# Nanobody mutations at the surface of a *Hirsutella rhossiliensis* chromo domain protein

Target, a chromo domain-containing protein from *H. rhossiliensis*: MQGEKLWAIEAILDSKRTKQKGFQYHILWRGFDLEQATWEPLQNVVNAHIAIRDFEKHSKNKPRPTKQEVQNARLQAQQDVEESEAME

Starting nanobody (VHH): QVQLQESGGGLVQPGGSLRLSCAASGRIRDSDYLSWFRQAPGKEREFVAVAGWASDMKFYADSVQGRFTVSRDDAKNTVYLQMNSLKPEDTAVYYCAIERGGGYRIRPDYWGQGTQVTVSA

A model of the two together, with the target as the first chain:
Amino acid sequence: MQGEKLWAIEAILDSKRTKQKGFQYHILWRGFDLEQATWEPLQNVVNAHIAIRDFEKHSKNKPRPTKQEVQNARLQAQQDVEESEAME
Amino acid sequence: QVQLQESGGGLVQPGGSLRLSCAASGRIRDSDYLSWFRQAPGKEREFVAVAGWASDMKFYADSVQGRFTVSRDDAKNTVYLQMNSLKPEDTAVYYCAIERGGGYRIRPDYWGQGTQVTVSA
């Protein structure tokens, strides 16, 4: 695909919650080195169900998003998709 | 919807510098990634750089690493591409794009119109 770069999640490496940015996952991108992993807001990765399941299985003592945080992230992601698809 | 307008292109000598701007009209979300692409005549559009809005992502194509820098001004809803040590092979139309959407893939959803950069003696 010309002019496109695909950013696929390889794995979730870590999680944190901070006062300034809320809940974030540390994301390893497919084809990138560990040093290039980035901290992503929950909304960007909330639907990466397999990666989330795998992280939670192997990282029992790390923060998890609350049900409200997940719901808010999914609602915002749905609104973004609907706005993007509403081309009139 | 978001509209994007690039500016700051022009003619510059090899070794020179330009700063491109990408102004967005409409809301940029925390989930958005702002990226730069370029297309030279007769070639495919290629990735140049990406910066996340809330994400700390900042990646560059190998061909521009160390010479180009992305930055932003949140108050102006604007992203910049600082291009230093320009070479003739940097000659292209430069496009900004917003990559929006949830999940594990990020693809450009909105494109600007482009701004021409010409690097020539």

The site combined an aromatic patch (target W7, W29 and F32), a strand spanning T38 to P41, and polar helical surfaces bearing Q43, N44, D80 and E83. Nanobody CDR2 lay against the patch and strand, CDR1 faced the polar helices, and CDR3 reached the target's N-terminal segment and D80. Residues are numbered sequentially along each chain, without an antibody numbering scheme.

All structures and binding effects were computed, and none was measured experimentally. Each trial mutated the best nanobody so far, termed the baseline, and was compared with it.

## Trial 1

S31→Q + S55→N + Y110→S was predicted to bind much worse. In the baseline, binder S31 hydrogen-bonded to target Q43 and D80, binder S55 did so to target E40, and binder Y110 only grazed the C-terminal helix. Longer amides may not fit where the serines sat, but the variant could not be placed reliably, and no mutation could be singled out.

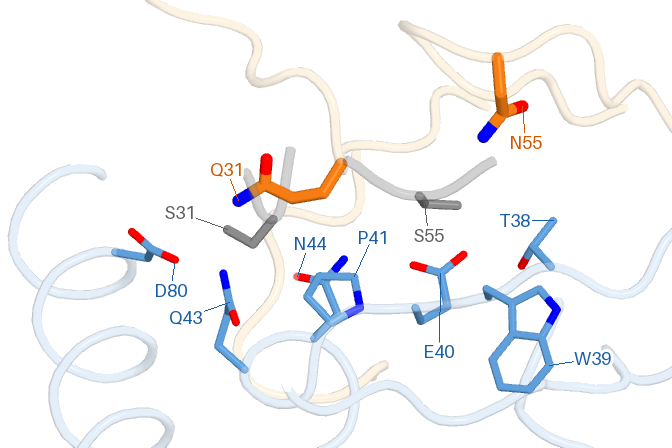
S31→Q and S55→N near target E40, Q43, N44 and D80, with old side chains gray, new ones orange and target residues blue. Only one of the repeated predictions is pictured each time, with dashes for its possible hydrogen bonds; the description keeps to bonds found in a majority of the models.

## Trial 2

The combination A54→S + M57→F + R107→L was predicted to bind worse. Binder F57 kept methionine's contacts with target W29 and T38 and added W7 and E40. However, binder position 54 left target P41, leucine could not replace the salt bridge from binder R107 to target E4, and binder D56 lost its backbone pairing with target W39. These losses may have outweighed the wider aromatic contact.

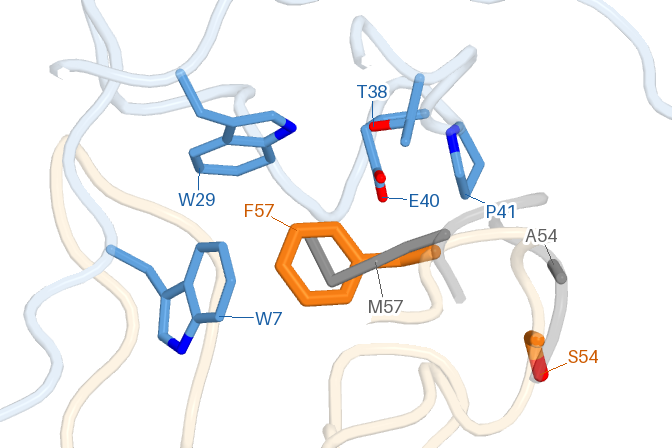
M57→F and A54→S with target W7, W29, T38, E40 and P41.

## Trial 3

R107→N alone led to much worse predicted binding. The CDR3 arginine had rested against target E4 in a salt bridge, which a short, neutral asparagine cannot form. No dependable pose emerged, suggesting that the charge or reach of arginine helped position this baseline.

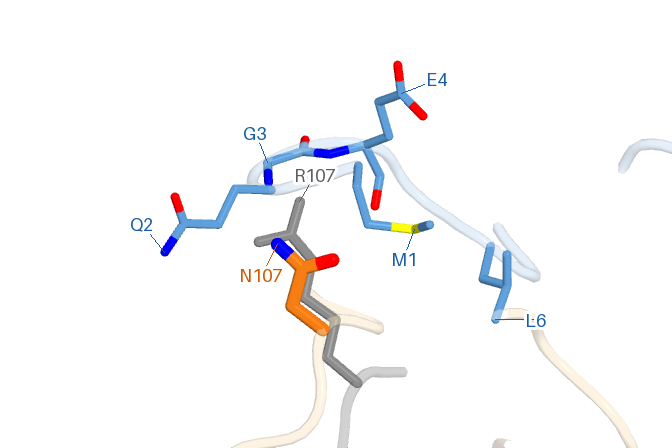
R107→N beside target residues M1 to E4 and L6.

## Trial 4

With M57→S, the nanobody was predicted to bind much worse. Its methionine had lain against target W29 and T38, and serine probably offered too little nonpolar surface to cover them. The variant's placement was uncertain, whereas the design with bulky phenylalanine here in trial 2 had retained a pose.

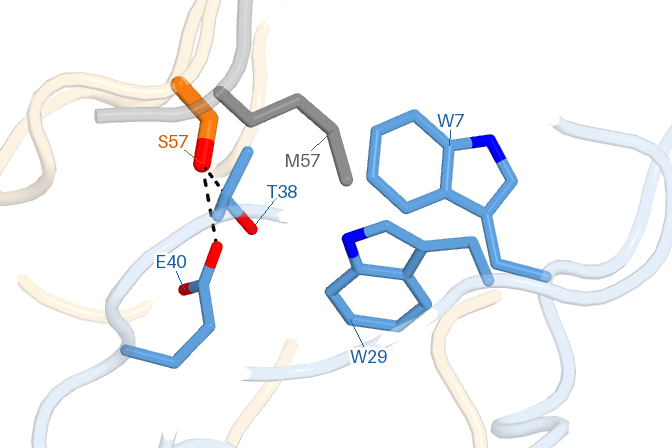
M57→S with target W7, W29, T38 and E40.

## Trial 5

F59→W + D109→S was predicted to bind better. Binder W59 preserved phenylalanine's contacts with target W7, W29 and F32, extended to Q36 and T38, and hydrogen-bonded to the Q36 backbone, as an indole NH can and a phenyl ring cannot. Binder S109 formed a hydrogen bond to target S84, which aspartate had only brushed, and removed a negative charge near an acidic helix. Either mutation could have driven the gain, and both entered the baseline.

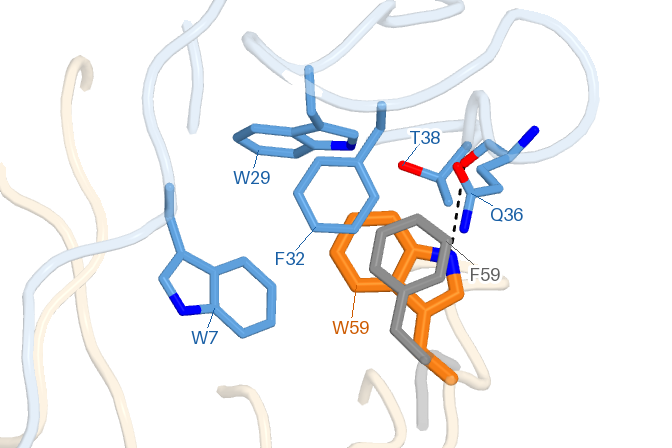
F59→W among target W7, W29, F32, Q36 and T38.

## Trial 6

For S55→D + Y110→W, the prediction was much worse binding. Aspartate replaced the binder serine bonded to target E40, plausibly setting like charges against each other. Tryptophan enlarged a binder ring that now rested on target M87. Without a credible pose, neither repulsion nor crowding could be confirmed.

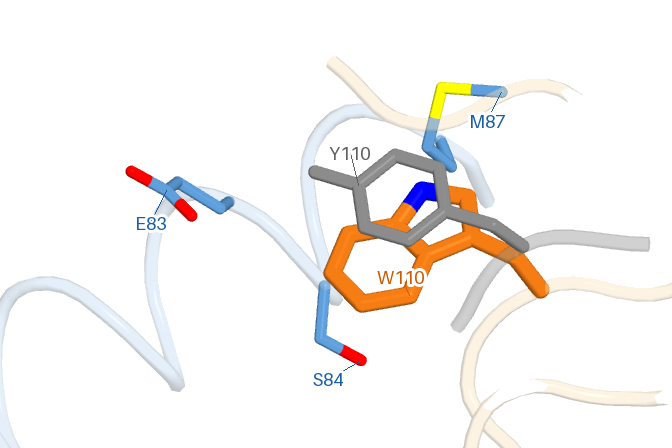
Y110→W beside target E83, S84 and M87.

## Trial 7

S55→D + D56→E + Y110→F was also predicted to bind much worse. Binder D56 had nestled against target T38 and W39, bonding to the W39 backbone through both its own backbone and its side chain. A longer glutamate might disturb that geometry. The model yielded no trustworthy arrangement, and the shared S55→D could account for both this result and the preceding one.

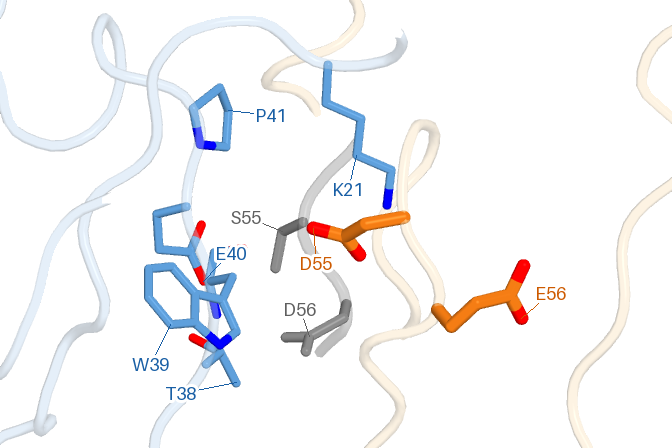
S55→D and D56→E near target K21 and T38 to P41, with the variant superposed on the earlier pose.

## Trial 8

The single mutation Y33→S was predicted to bind much worse. This CDR1 tyrosine had contacted target W7, E40 and N44 and hydrogen-bonded to E40 and N44, linking the aromatic patch to its polar border. Serine retains a hydroxyl but lacks the ring and its reach, which probably explains why no well-defined complex was obtained.

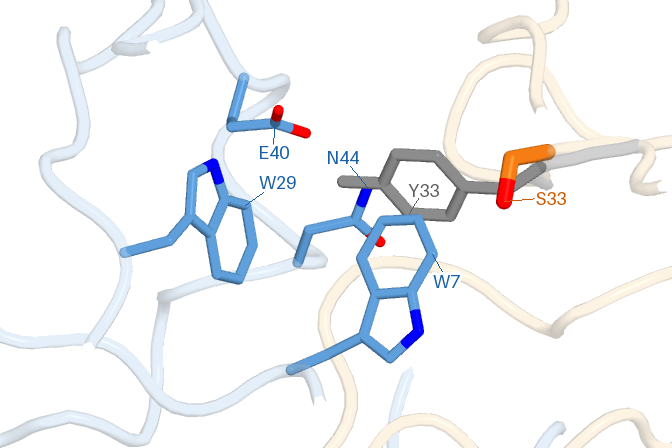
Y33→S with target W7, W29, E40 and N44, the variant overlaid on the earlier pose.

## Trial 9

Predicted binding was worse with S31→E + W59→F. Binder E31 stayed against target Q43 but lost serine's hydrogen bond to it and brought a negative charge close to target D80. Binder F59 still covered the aromatic patch, without the T38 contact or the bond to the Q36 backbone. Both changes were plausible contributors.

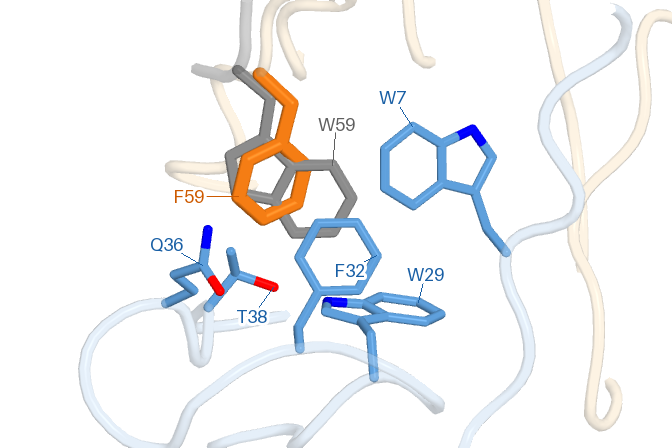
W59→F with target W7, W29, F32, Q36 and T38.

## Trial 10

S55→H was predicted to bind worse. The binder histidine leaned on target T38 in place of serine's hydrogen bond to E40. Binder A54 also lost target P41, binder Y33 lost its bond to target N44, and the backbone pairing of binder D56 with target W39 disappeared. The larger side chain appeared to shift CDR2 out of its close fit along the strand.

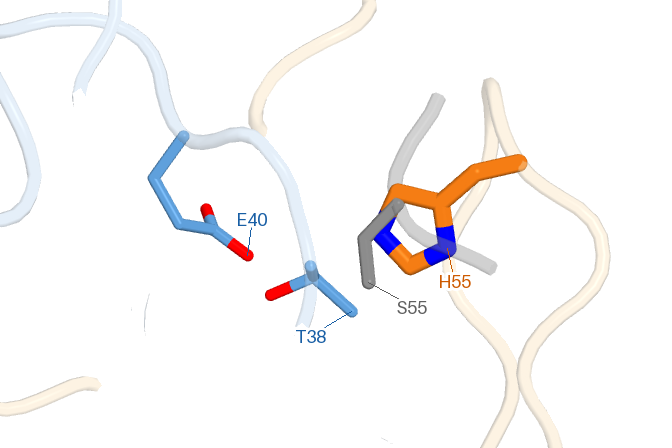
S55→H beside target T38 and E40, with the old binder superposed on the new pose.

## Trial 11

The variant S35→Q + G103→Y + I106→N was predicted to bind better. Binder Q35 came into light contact with target W7, where serine had had no stable partner. Binder Y103 lay against target I9, replacing glycine's backbone bonds to target V46 and N47. Binder N106 only skimmed target L6 and W7, whereas isoleucine had sat against W7 and W29, and binder R100 regained contact with target D80.

This mixture of gains and losses did not clearly explain the improvement, although it suggested that CDR3 had rearranged. All three mutations were carried forward.

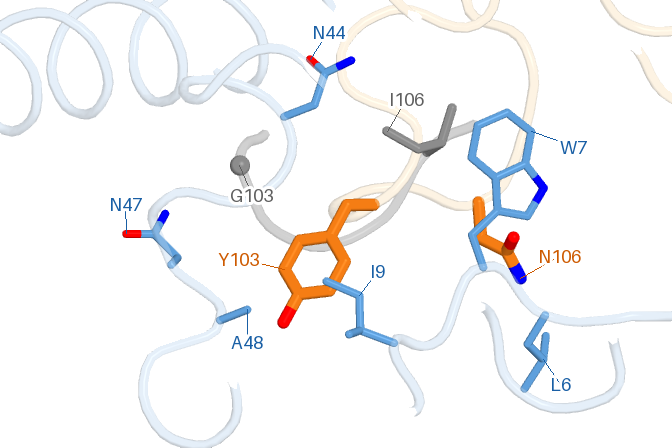
G103→Y and I106→N near target L6, W7, I9, N44 and N47, with the old binder overlaid on the new pose.

## Trial 12

R29→Y gave worse predicted binding. The CDR1 arginine had formed salt bridges with target D80 and E83, whereas tyrosine made only glancing contact with these residues and Q76. This acidic face of the helix appeared to favor a positive charge over a neutral ring.

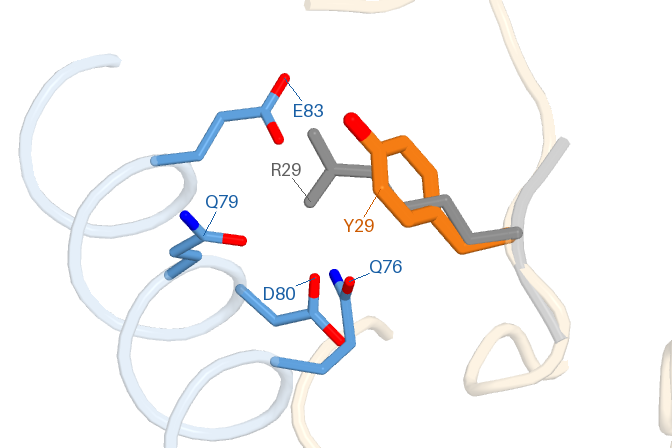
R29→Y facing target Q76, Q79, D80 and E83.

## Trial 13

A54→S left predicted binding essentially unchanged. Like alanine, the binder serine contacted target P41 and made a backbone hydrogen bond to target K21, so its hydroxyl added no evident partner. This tolerance suggested that the other mutations mattered more in trial 2, although the baseline had since changed. Alanine was retained.

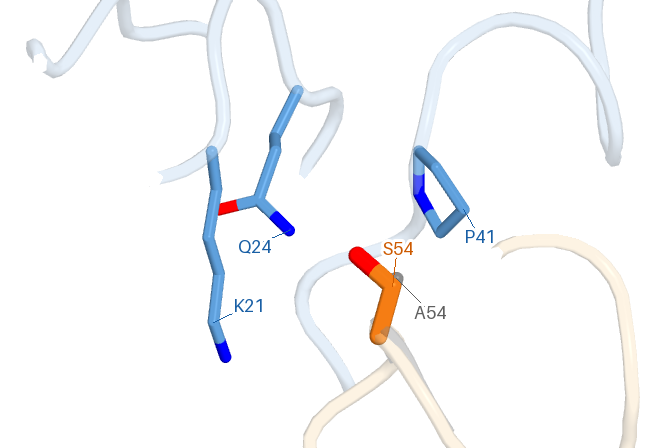
A54→S with target K21, Q24 and P41.

## Trial 14

With E99→G, the nanobody was predicted to bind better. Binder E99 had hydrogen-bonded to target W7 in the starting design but by now only grazed it. Glycine made no persistent target contact, while binder W59 recovered the contact with W7 that it had lost in trial 11. The benefit was probably indirect, from removing a poorly used charge or letting CDR3 relax. G99 joined the baseline.

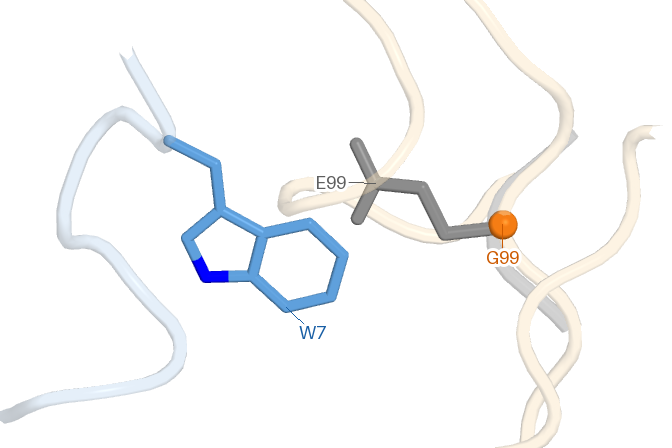
E99→G near target W7.

## Trial 15

Y33→S + A54→L + G101→E was predicted to bind much worse, and its position on the target was unresolved. Removing binder Y33 may have sufficed, as in trial 8. The effects of a bulkier leucine beside target P41 and a new negative charge near target D80 could not be separated from that loss.

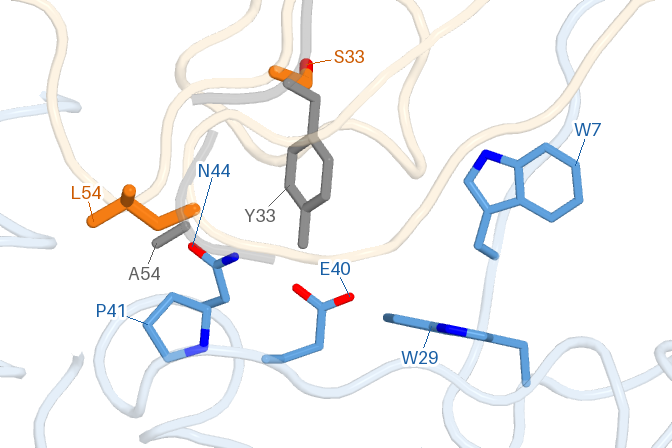
Y33→S and A54→L with target W7, W29, E40, P41 and N44.

## Trial 16

Y33→F + W59→F + Y103→F resulted in much worse predicted binding. Binder F33 still touched target N44 but lost the W7 and E40 contacts and tyrosine's hydrogen bonds. Binder F59 remained on the aromatic patch without bonding to the target Q36 backbone. Binder F103 had no lasting partner, whereas Y103 had by then settled against target V81. Each mutation preserved aromaticity but removed a polar group, suggesting that rings alone were insufficient at one or more of these positions.

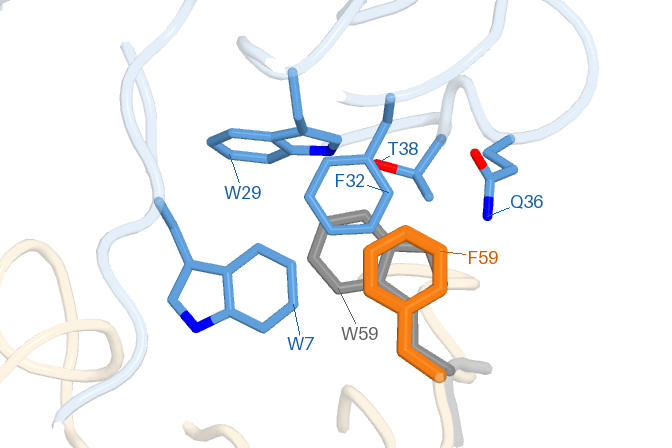
W59→F beside target W7, W29, F32, Q36 and T38.

## Trial 17

The pair S31→Q + Y33→V was predicted to bind much worse. These CDR1 residues had together supplied hydrogen bonds to target E40, Q43, N44 and D80. Valine has neither tyrosine's reach nor its hydroxyl, and glutamine may have crowded the serine site. No reliable complex was modelled, leaving their individual roles uncertain.

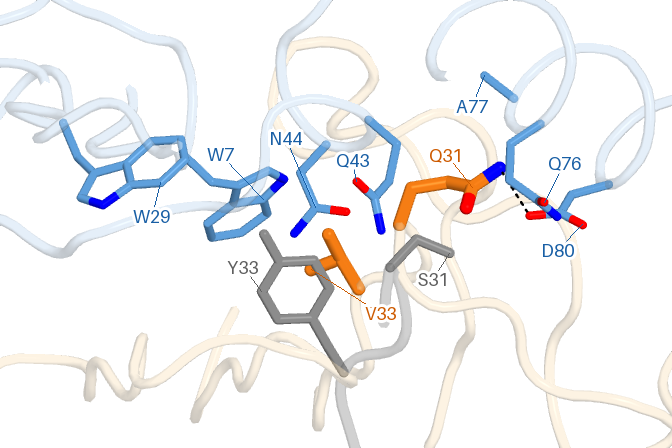
S31→Q and Y33→V with target W7, W29, Q43, N44 and D80.

## Trial 18

S55→I + D56→N was likewise predicted to bind much worse. Isoleucine cannot reproduce the hydrogen bond from binder S55 to target E40, and asparagine changes the charge and bonding pattern of the binder side chain facing the target W39 backbone. The pose was indeterminate, so either change could have been responsible.

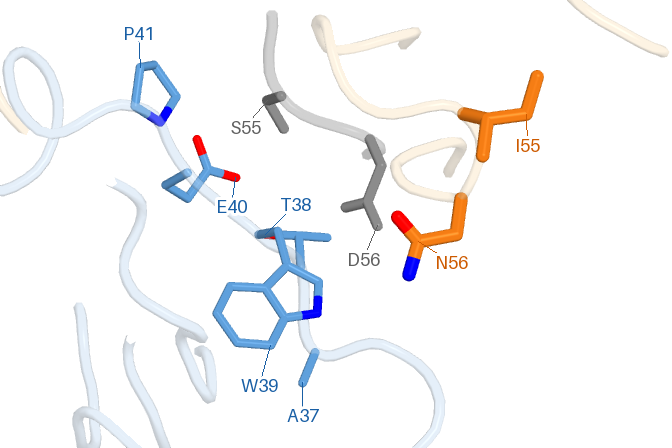
D56→N and S55→I along target A37 to P41, with the variant superposed on the earlier pose.

## Final design and the target's preferences

The best design overall came from trial 14: QVQLQESGGGLVQPGGSLRLSCAASGRIRDSDYLQWFRQAPGKEREFVAVAGWASDMKWYADSVQGRFTVSRDDAKNTVYLQMNSLKPEDTAVYYCAIGRGGYYRNRPSYWGQGTQVTVSA

It carried S35→Q + F59→W + E99→G + G103→Y + I106→N + D109→S and was predicted to bind much better than the starting nanobody, with a confidently modelled interface.

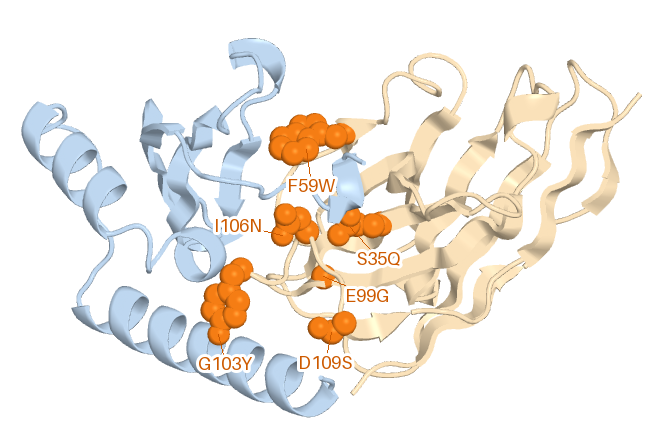
The whole final complex, with the target pale blue, the binder pale orange and side chains differing from the start as orange spheres.

The predictions favored covering target W7, W29 and F32 with large side chains, particularly binder M57 and W59, with the tryptophan also bonding to the Q36 backbone. At the patch's border they favored binder Y33, whose ring and hydroxyl together engaged target W7, E40 and N44. Along the target strand, the preferred arrangement was a small hydrogen-bonding residue at binder 55 facing E40, with binder D56 paired to W39. Alanine and serine served equally at binder 54.

The acidic target helix favored arginine at binder 29, opposite D80 and E83. Binder S31 and S109 supplied compact polar contacts with target Q43 and S84, respectively, although neither position was tested alone. Binder R107 mattered early but had no steady contact in the final model. CDR3 otherwise allowed remodelling, including glycine at 99 and the jointly introduced Y103 and N106.

The predictions argued against replacing binder Y33, shrinking M57 to serine, enlarging S55, or removing the positive charge at 29 or 107. Less directly, they disfavored new acidic side chains near target E40 or D80.